# Reading an Interface: A Nanobody on a Small Bacterial Protein

One lysine on this target met three consecutive residues of the binder. A lysine has two characters, a greasy stem and a positively charged tip, so a neighbor can pack on the one or pair with the other. Much of protein design comes down to such choices.

The target was UPF0297 protein bpr_I2617, from a bacterium. The binder was a nanobody of 115 residues, which reached the target mainly through its three variable loops, CDR1, CDR2 and CDR3. Everything said here about structures and outcomes was computed by a model; nothing was measured at the bench.

Target sequence: MADQDLGNTQYFKVEVEPETGVKKVLSVVYDALLEKGYNPVNQIVGYIMSGDPTYITSHQGARSLIMKVERDELVEEMLTEYIKSNDWARK

Starting nanobody: QVQLQESGGGLVQAGGSLRLSCAVSGITISDAVMYWYRQAPGKQRELVAIILDERFIDYADSAKGRFTISRDNTKNTVYLQMDNLKPEDTAVYYCNAFLNLQSYWGQGTQVTVSS

Residues were numbered sequentially along each chain, not by an antibody scheme. The lysine above was the target's Lys68. In the starting design, the binder's Phe56 packed against it, Ile57 gave it a backbone hydrogen bond, and Asp58 formed a salt bridge with it. Most of the site was helical, with apolar residues such as Val25, Val28 and Leu65 set among charged ones such as Lys24 and Lys68. CDR1 and CDR3 covered the part around Ser27, Val28 and Gln60. In each round, mutations were made to the best design so far, called the current lead.

## Round 1: Leu52Glu

The first mutation was in CDR2. The binder's Leu52 packed on the target's Lys24 and Leu65, one charged neighbor and one greasy one. Glutamate is similar in length to leucine but carries a negative charge.

Leu52Glu was expected to hurt badly, and the starting design stayed the current lead. The model could not settle on a placement for the variant, so no new contacts could be read. A likely reason is that a charged group was a poor substitute beside Leu65, even with a lysine close by.

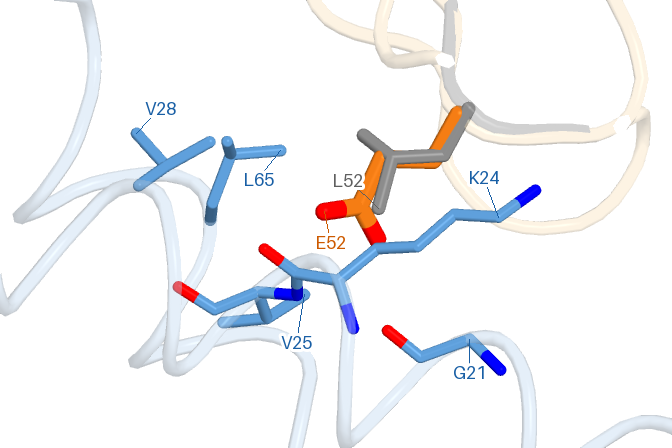
Close-up of Leu52Glu laid onto the earlier design's pose, with the old side chain in gray, the new one in orange and target residues, including Lys24, Val25 and Leu65, in blue. Each close-up shows one of several predicted models, with close polar atoms joined by dashes; a bond that most other predictions lack is treated as absent in the text.

## Round 2: Asp58Glu + Leu101Val

Two mutations came together here. In CDR2, Asp58 hydrogen-bonded to the target's Ser64 and both packed on and formed a salt bridge with Lys68. In CDR3, Leu101 packed on the target's Ser27 and Tyr30. Each replacement kept the general character of the original.

By the model, the pair was about as likely to bind as before, and the lead did not change. Glu58 kept the salt bridge to Lys68 and packed on Ser64, though the hydrogen bond was gone. Val101 now packed on the target's Asp31 instead. Retaining the negative charge at 58 may have helped hold things level, but the two effects could not be separated.

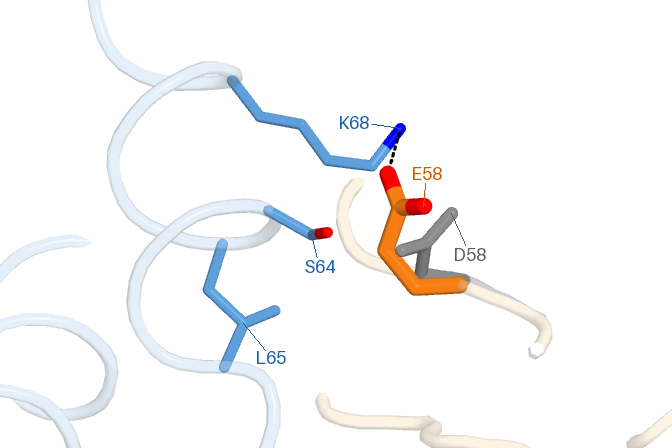
Close-up of Asp58Glu, with the target's Ser64, Leu65 and Lys68.

## Round 3: Tyr35Trp + Leu101Glu

Tyr35, in CDR1, packed on the target's Gln60, and its side chain hydrogen-bonded to that residue's backbone. Leu101 was again packed on Ser27 and Tyr30. The first mutation exchanged one aromatic ring for a larger one; the second put a charge where a greasy side chain had been.

This combination was much less likely to bind, by the model, so the starting design remained the lead. Trp35 packed on the target's Val28 and Gln60 but lost the hydrogen bond, while Glu101 held no steady contact. Elsewhere, the binder's Ile50 lost its packing on Gly61, and Leu52 gained a backbone hydrogen bond to Lys24. The lost contacts may account for the drop, but the blame could not be divided between the two mutations.

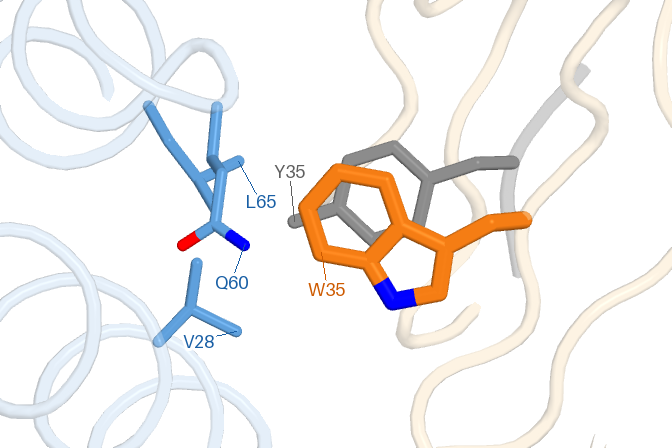
Close-up of Tyr35Trp, with the target's Val28, Gln60 and Leu65.

## Round 4: Phe98Val

Phe98, in CDR3, packed on the target's Ser27, Val28 and Asp31. Valine is also apolar, but it is much smaller and has no ring.

The model expected this mutation to hurt, and by a large margin; the lead was kept. Val98 had no steady contact with the target, and the neighboring Leu101 lost its packing on Ser27. Leu52 gained a backbone hydrogen bond to Lys24, which evidently did not compensate. Valine was probably too small to replace what the phenylalanine had covered.

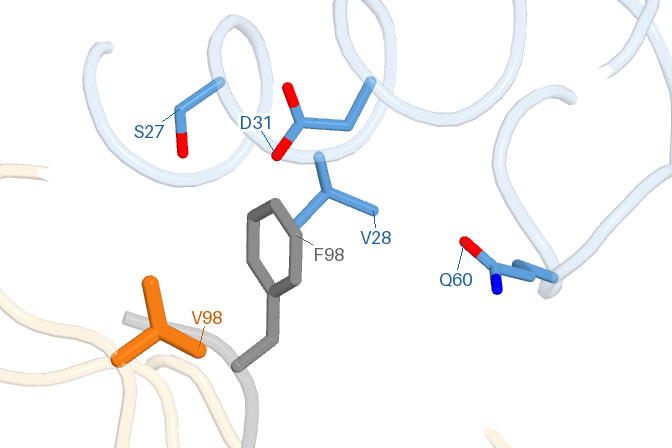
Close-up of Phe98Val, with the target's Ser27, Val28, Asp31 and Gln60.

## Round 5: Ile57Leu

Ile57, in CDR2, touched the target through its backbone, which hydrogen-bonded to Lys68. Leucine has the same atoms as isoleucine and differs only in where the side chain branches.

Small as the change looks, it was expected to hurt badly, and it was not carried forward. The hydrogen bond disappeared, leaving Leu57 with only a faint contact to Lys68, and Leu101 lost its packing on Ser27. The lost contacts were consistent with the result, but they did not explain why so slight a change in shape should have caused them.

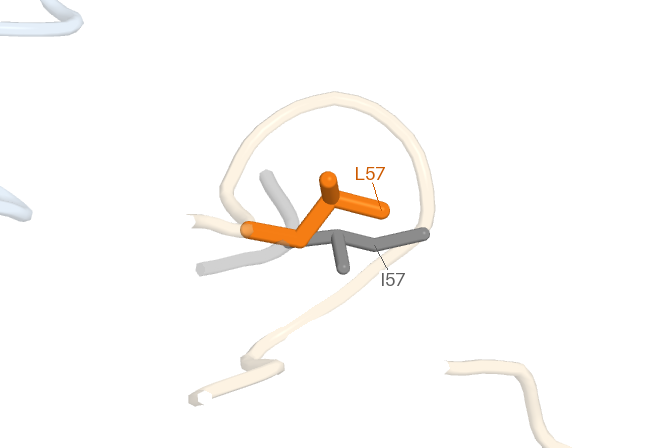
Close-up of Ile57Leu, where no target residue is close enough to be drawn.

## Round 6: Leu52Gln

This round returned to Leu52, still packed on the target's Lys24 and Leu65. Glutamine is close in size to glutamate but uncharged, so it tested polarity without a full charge.

Leu52Gln was far less likely to bind, by the model, and the lead stood. Again no placement was convincing enough for contacts to be read. Since glutamine is neutral, charge alone could not account for the losses at this position; polarity probably mattered too.

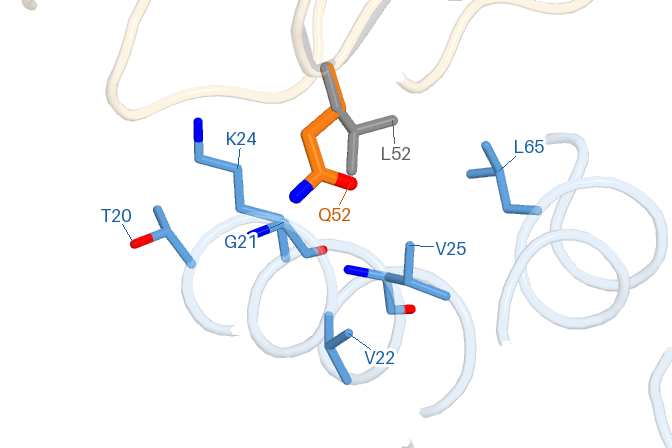
Close-up of Leu52Gln laid onto the earlier design's pose, with target residues including Lys24, Val25 and Leu65.

## Round 7: Leu52Tyr

The same leucine, with the same two neighbors, was now replaced by tyrosine, which brings a broad aromatic ring and a hydroxyl group.

A large loss was predicted once more, and the current lead was unchanged. The model gave no dependable pose, so the contacts offered no explanation. Tyrosine is considerably bulkier than leucine, and size may have been the problem.

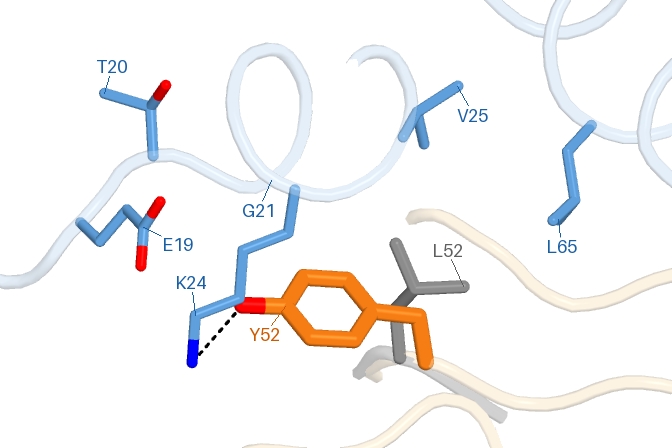
Close-up of Leu52Tyr, with target residues including Glu19, Lys24, Val25 and Leu65.

## Round 8: Asp31Glu + Phe98Tyr

The binder's Asp31, in CDR1, made only a faint contact with the target's Lys24. Phe98 packed on Ser27, Val28 and the target's own Asp31. The mutations lengthened an acidic side chain and added a hydroxyl to an aromatic one.

Together they were expected to hurt, though less drastically than the losses so far, and the lead was retained. Glu31 touched Lys24 as faintly as before. Tyr98 still packed on Val28 and Asp31 but no longer on Ser27, and Leu101 lost Ser27 as well. The added polar group may have suited this patch less well, although the pairing left that unproven.

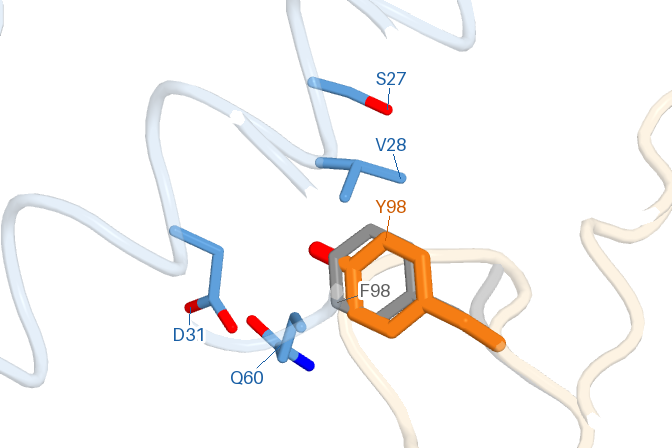
Close-up of Phe98Tyr, with the target's Ser27, Val28, Asp31 and Gln60.

## Round 9: Asp31Asn + Leu101Phe

The binder's Asp31 had its faint contact with Lys24, and Leu101 packed on Ser27 and Tyr30. One mutation removed a negative charge; the other replaced a greasy side chain with a larger aromatic one.

This pair was expected to help, and the double mutant became the current lead. Asn31 touched Lys24 no more firmly than aspartate had. Phe101 kept Ser27 and Tyr30 and added the target's Asp31. The larger ring's extra contact was a plausible source of the gain, but the round did not isolate it.

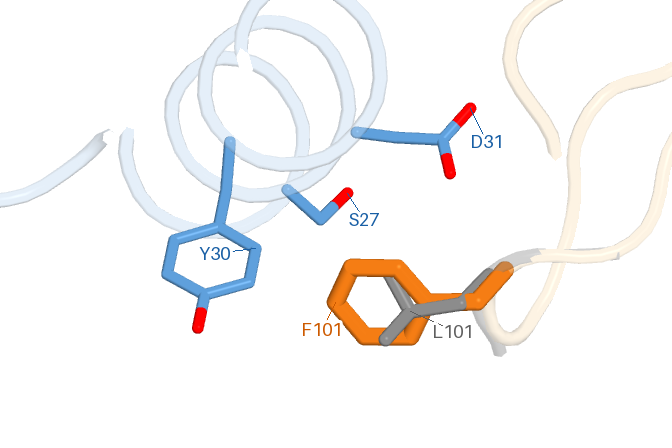
Close-up of Leu101Phe, with the target's Ser27, Tyr30 and Asp31.

## Round 10: Phe56Asp

Phe56, in CDR2, packed on the target's Gly21, Val25, Lys68 and Val69, more target residues than any other binder side chain touched at the start. Aspartate is small and negatively charged.

By the model, the variant was much less likely to bind, and the lead from round 9 was kept. No reliable pose emerged. A small charged group probably could not replace a large greasy one against two valines, even with Lys68 nearby.

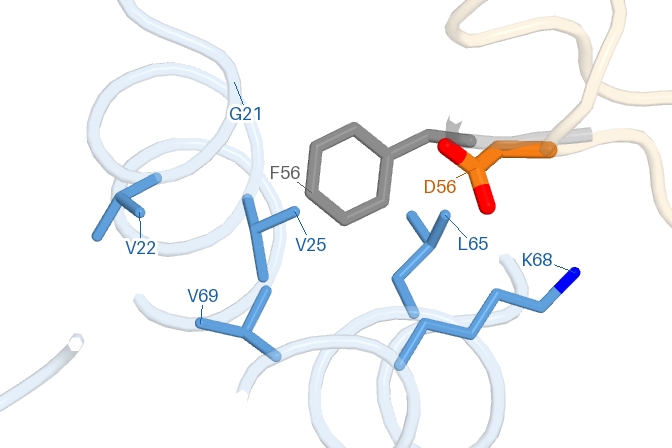
Close-up of Phe56Asp, with target residues including Val22, Val25, Leu65, Lys68 and Val69.

## Round 11: Asp58Val

Asp58 still had its hydrogen bond to Ser64 and its packing and salt bridge with Lys68. Valine could make neither polar interaction, but it could pack.

The mutation was expected to help, and Asp58Val joined the current lead. Val58 packed on the target's Ser64, Leu65 and Lys68. Greasy contact with Leu65 and the stem of Lys68 may have been worth more here than the salt bridge.

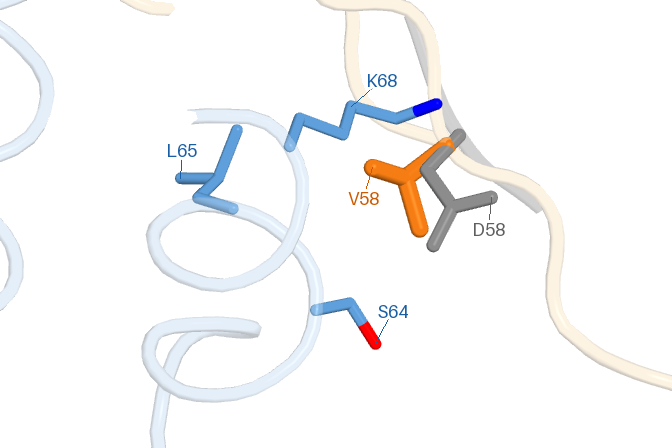
Close-up of Asp58Val, with the target's Ser64, Leu65 and Lys68.

## Round 12: Leu52Arg + Arg55Tyr

In this lead, Leu52 packed on Lys24 alone. Arg55, also in CDR2, hydrogen-bonded through its side chain to the backbone of Lys68 and formed a salt bridge with the target's Glu73. The mutations placed a positive charge at 52 and removed one at 55.

The model predicted a large loss, and neither mutation was kept. With no trustworthy pose, new contacts could not be described. Arginine beside Lys24 would have set like charges together, and tyrosine could not have kept the salt bridge; either could have contributed.

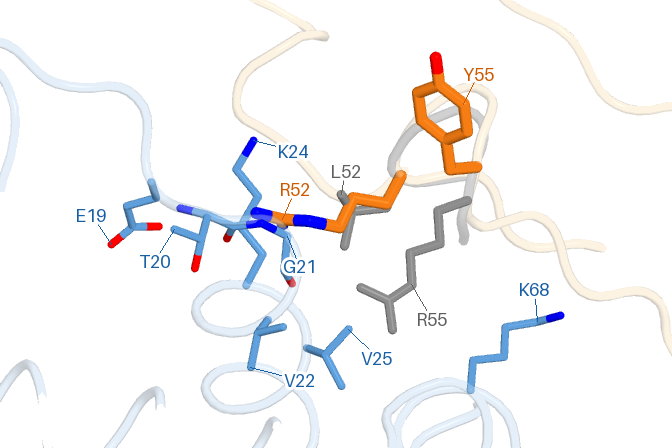
Close-up of Leu52Arg + Arg55Tyr laid onto the earlier design's pose, with target residues including Glu19, Lys24, Val25 and Lys68.

## Round 13: Leu52Ile

Leu52, packed on Lys24, was next replaced by isoleucine, which has the same size and greasiness but branches closer to the backbone.

This variant was more likely to bind, by the model, and became the current lead. Ile52 packed on the target's Val25 as well as Lys24. The added apolar contact probably contributed.

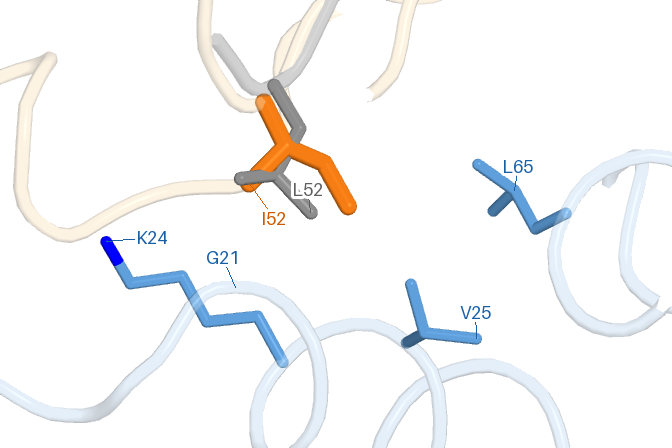
Close-up of Leu52Ile, with the target's Gly21, Lys24, Val25 and Leu65.

## Round 14: Thr28Ser + Phe101Leu

Thr28, in CDR1, had no steady contact with the target. Phe101 packed on Ser27, Tyr30 and Asp31. The second mutation restored the starting residue at 101.

No real change was predicted, and the lead stayed as it was. Ser28 also made no steady contact, and Leu101 kept Ser27 and Tyr30 but gave up Asp31. That lost contact seemed to matter little in this background, unless the serine offset it.

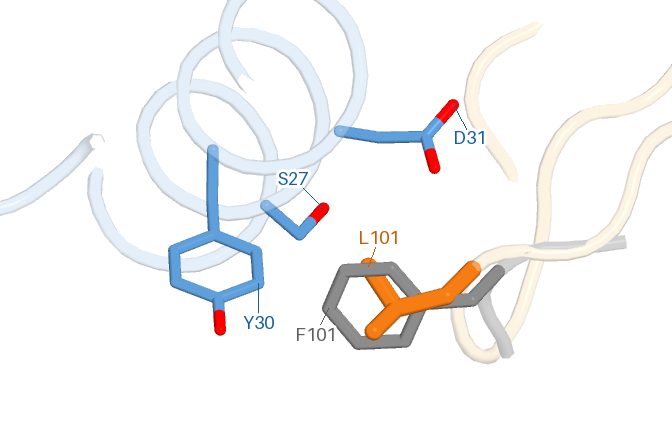
Close-up of Phe101Leu, with the target's Ser27, Tyr30 and Asp31.

## Round 15: Arg55Tyr

Arg55 was now changed alone. It still had its hydrogen bond to the backbone of Lys68 and its salt bridge with Glu73.

The mutation was expected to hurt, by a plain rather than a large margin, and arginine was kept. Tyr55 had no steady contact with the target. Being uncharged, it could not replace the salt bridge, which probably explained part of the loss.

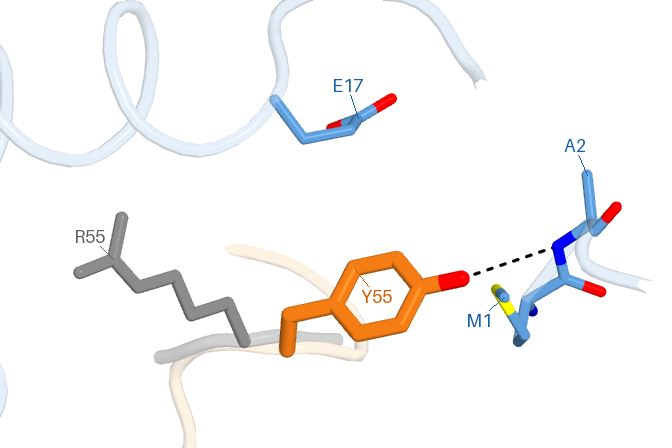
Close-up of Arg55Tyr, with the earlier binder laid onto the new pose and the target's Met1, Ala2 and Glu17.

## Round 16: Phe98Met

Phe98 still packed on Ser27, Val28 and the target's Asp31. Methionine is long, flexible and greasy, but not aromatic.

Phe98Met was less likely to bind, by the model, and the lead was unchanged. Met98 packed on the same three residues, so its own contacts did not explain the result. Tyr35, however, lost both its packing on Gln60 and its hydrogen bond there, which may have been the cost.

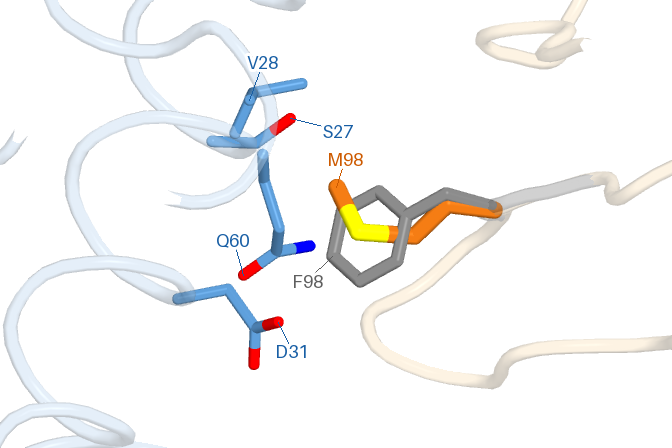
Close-up of Phe98Met, with the earlier binder laid onto the new pose and the target's Ser27, Val28, Asp31 and Gln60.

## Round 17: Asn31Asp

Asn31 made a faint contact with Lys24. This mutation restored the starting aspartate, and with it a negative charge.

The prediction was level, and asparagine stayed in the lead. Asp31 touched Lys24 just as faintly, probably too weakly for the charge to count.

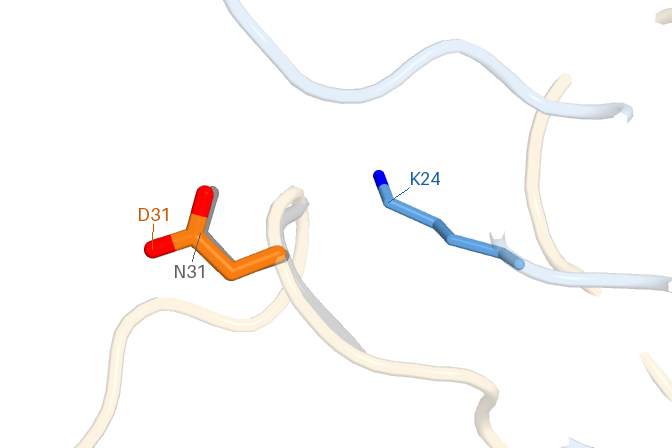
Close-up of Asn31Asp, with the target's Lys24.

## The final design

The best design overall was the lead from round 13, carrying Asp31Asn, Leu52Ile, Asp58Val and Leu101Phe. It was predicted to be far better than the start, and the model was confident in its interface.

Final nanobody: QVQLQESGGGLVQAGGSLRLSCAVSGITISNAVMYWYRQAPGKQRELVAIIIDERFIVYADSAKGRFTISRDNTKNTVYLQMDNLKPEDTAVYYCNAFLNFQSYWGQGTQVTVSS

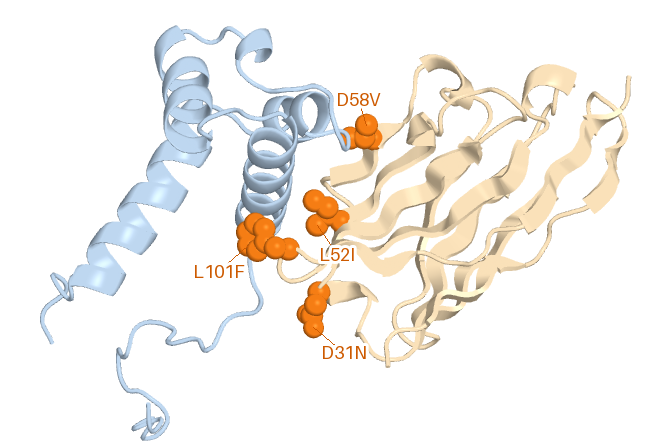
The whole final complex, with the target in pale blue, the binder in pale orange and the side chains that differ from the start as orange spheres.

## What this target wanted from a binder

The predictions favored a greasy CDR2 surface with one well-placed positive charge. Position 52 called for a compact apolar side chain, with isoleucine preferred to leucine. Glutamate, glutamine and tyrosine each brought a large predicted loss there, as did arginine alongside a second mutation. Position 56 favored phenylalanine over aspartate, the only alternative tried. Position 58 favored valine over aspartate, so a salt bridge to Lys68 was not the best use of that spot. At 55, arginine was worth keeping for its contacts with Lys68 and Glu73. At 57, isoleucine was preferred to leucine, for reasons the contacts left open.

In CDR3, position 98 wanted phenylalanine: valine was much worse and methionine worse, as was tyrosine, though it was tested with another mutation. Position 101 was more forgiving of apolar side chains. Phenylalanine arrived in a helpful pair, yet a later return to leucine, made together with Thr28Ser, came out level. Glutamate there appeared only in a pair with a large predicted loss.

In CDR1, Tyr35 was worth keeping for its contacts with Gln60, though its only replacement was never tested alone. Asparagine and aspartate were equivalent at 31 in the final background. Ser30, Val33 and Ile50 also touched the target but were never varied, so their importance remained open.

The main thing to avoid was placing polar or charged groups at 52 or 56 merely because a lysine was near. On this target, the predictions more often rewarded packing against a lysine's stem than pursuing its charge.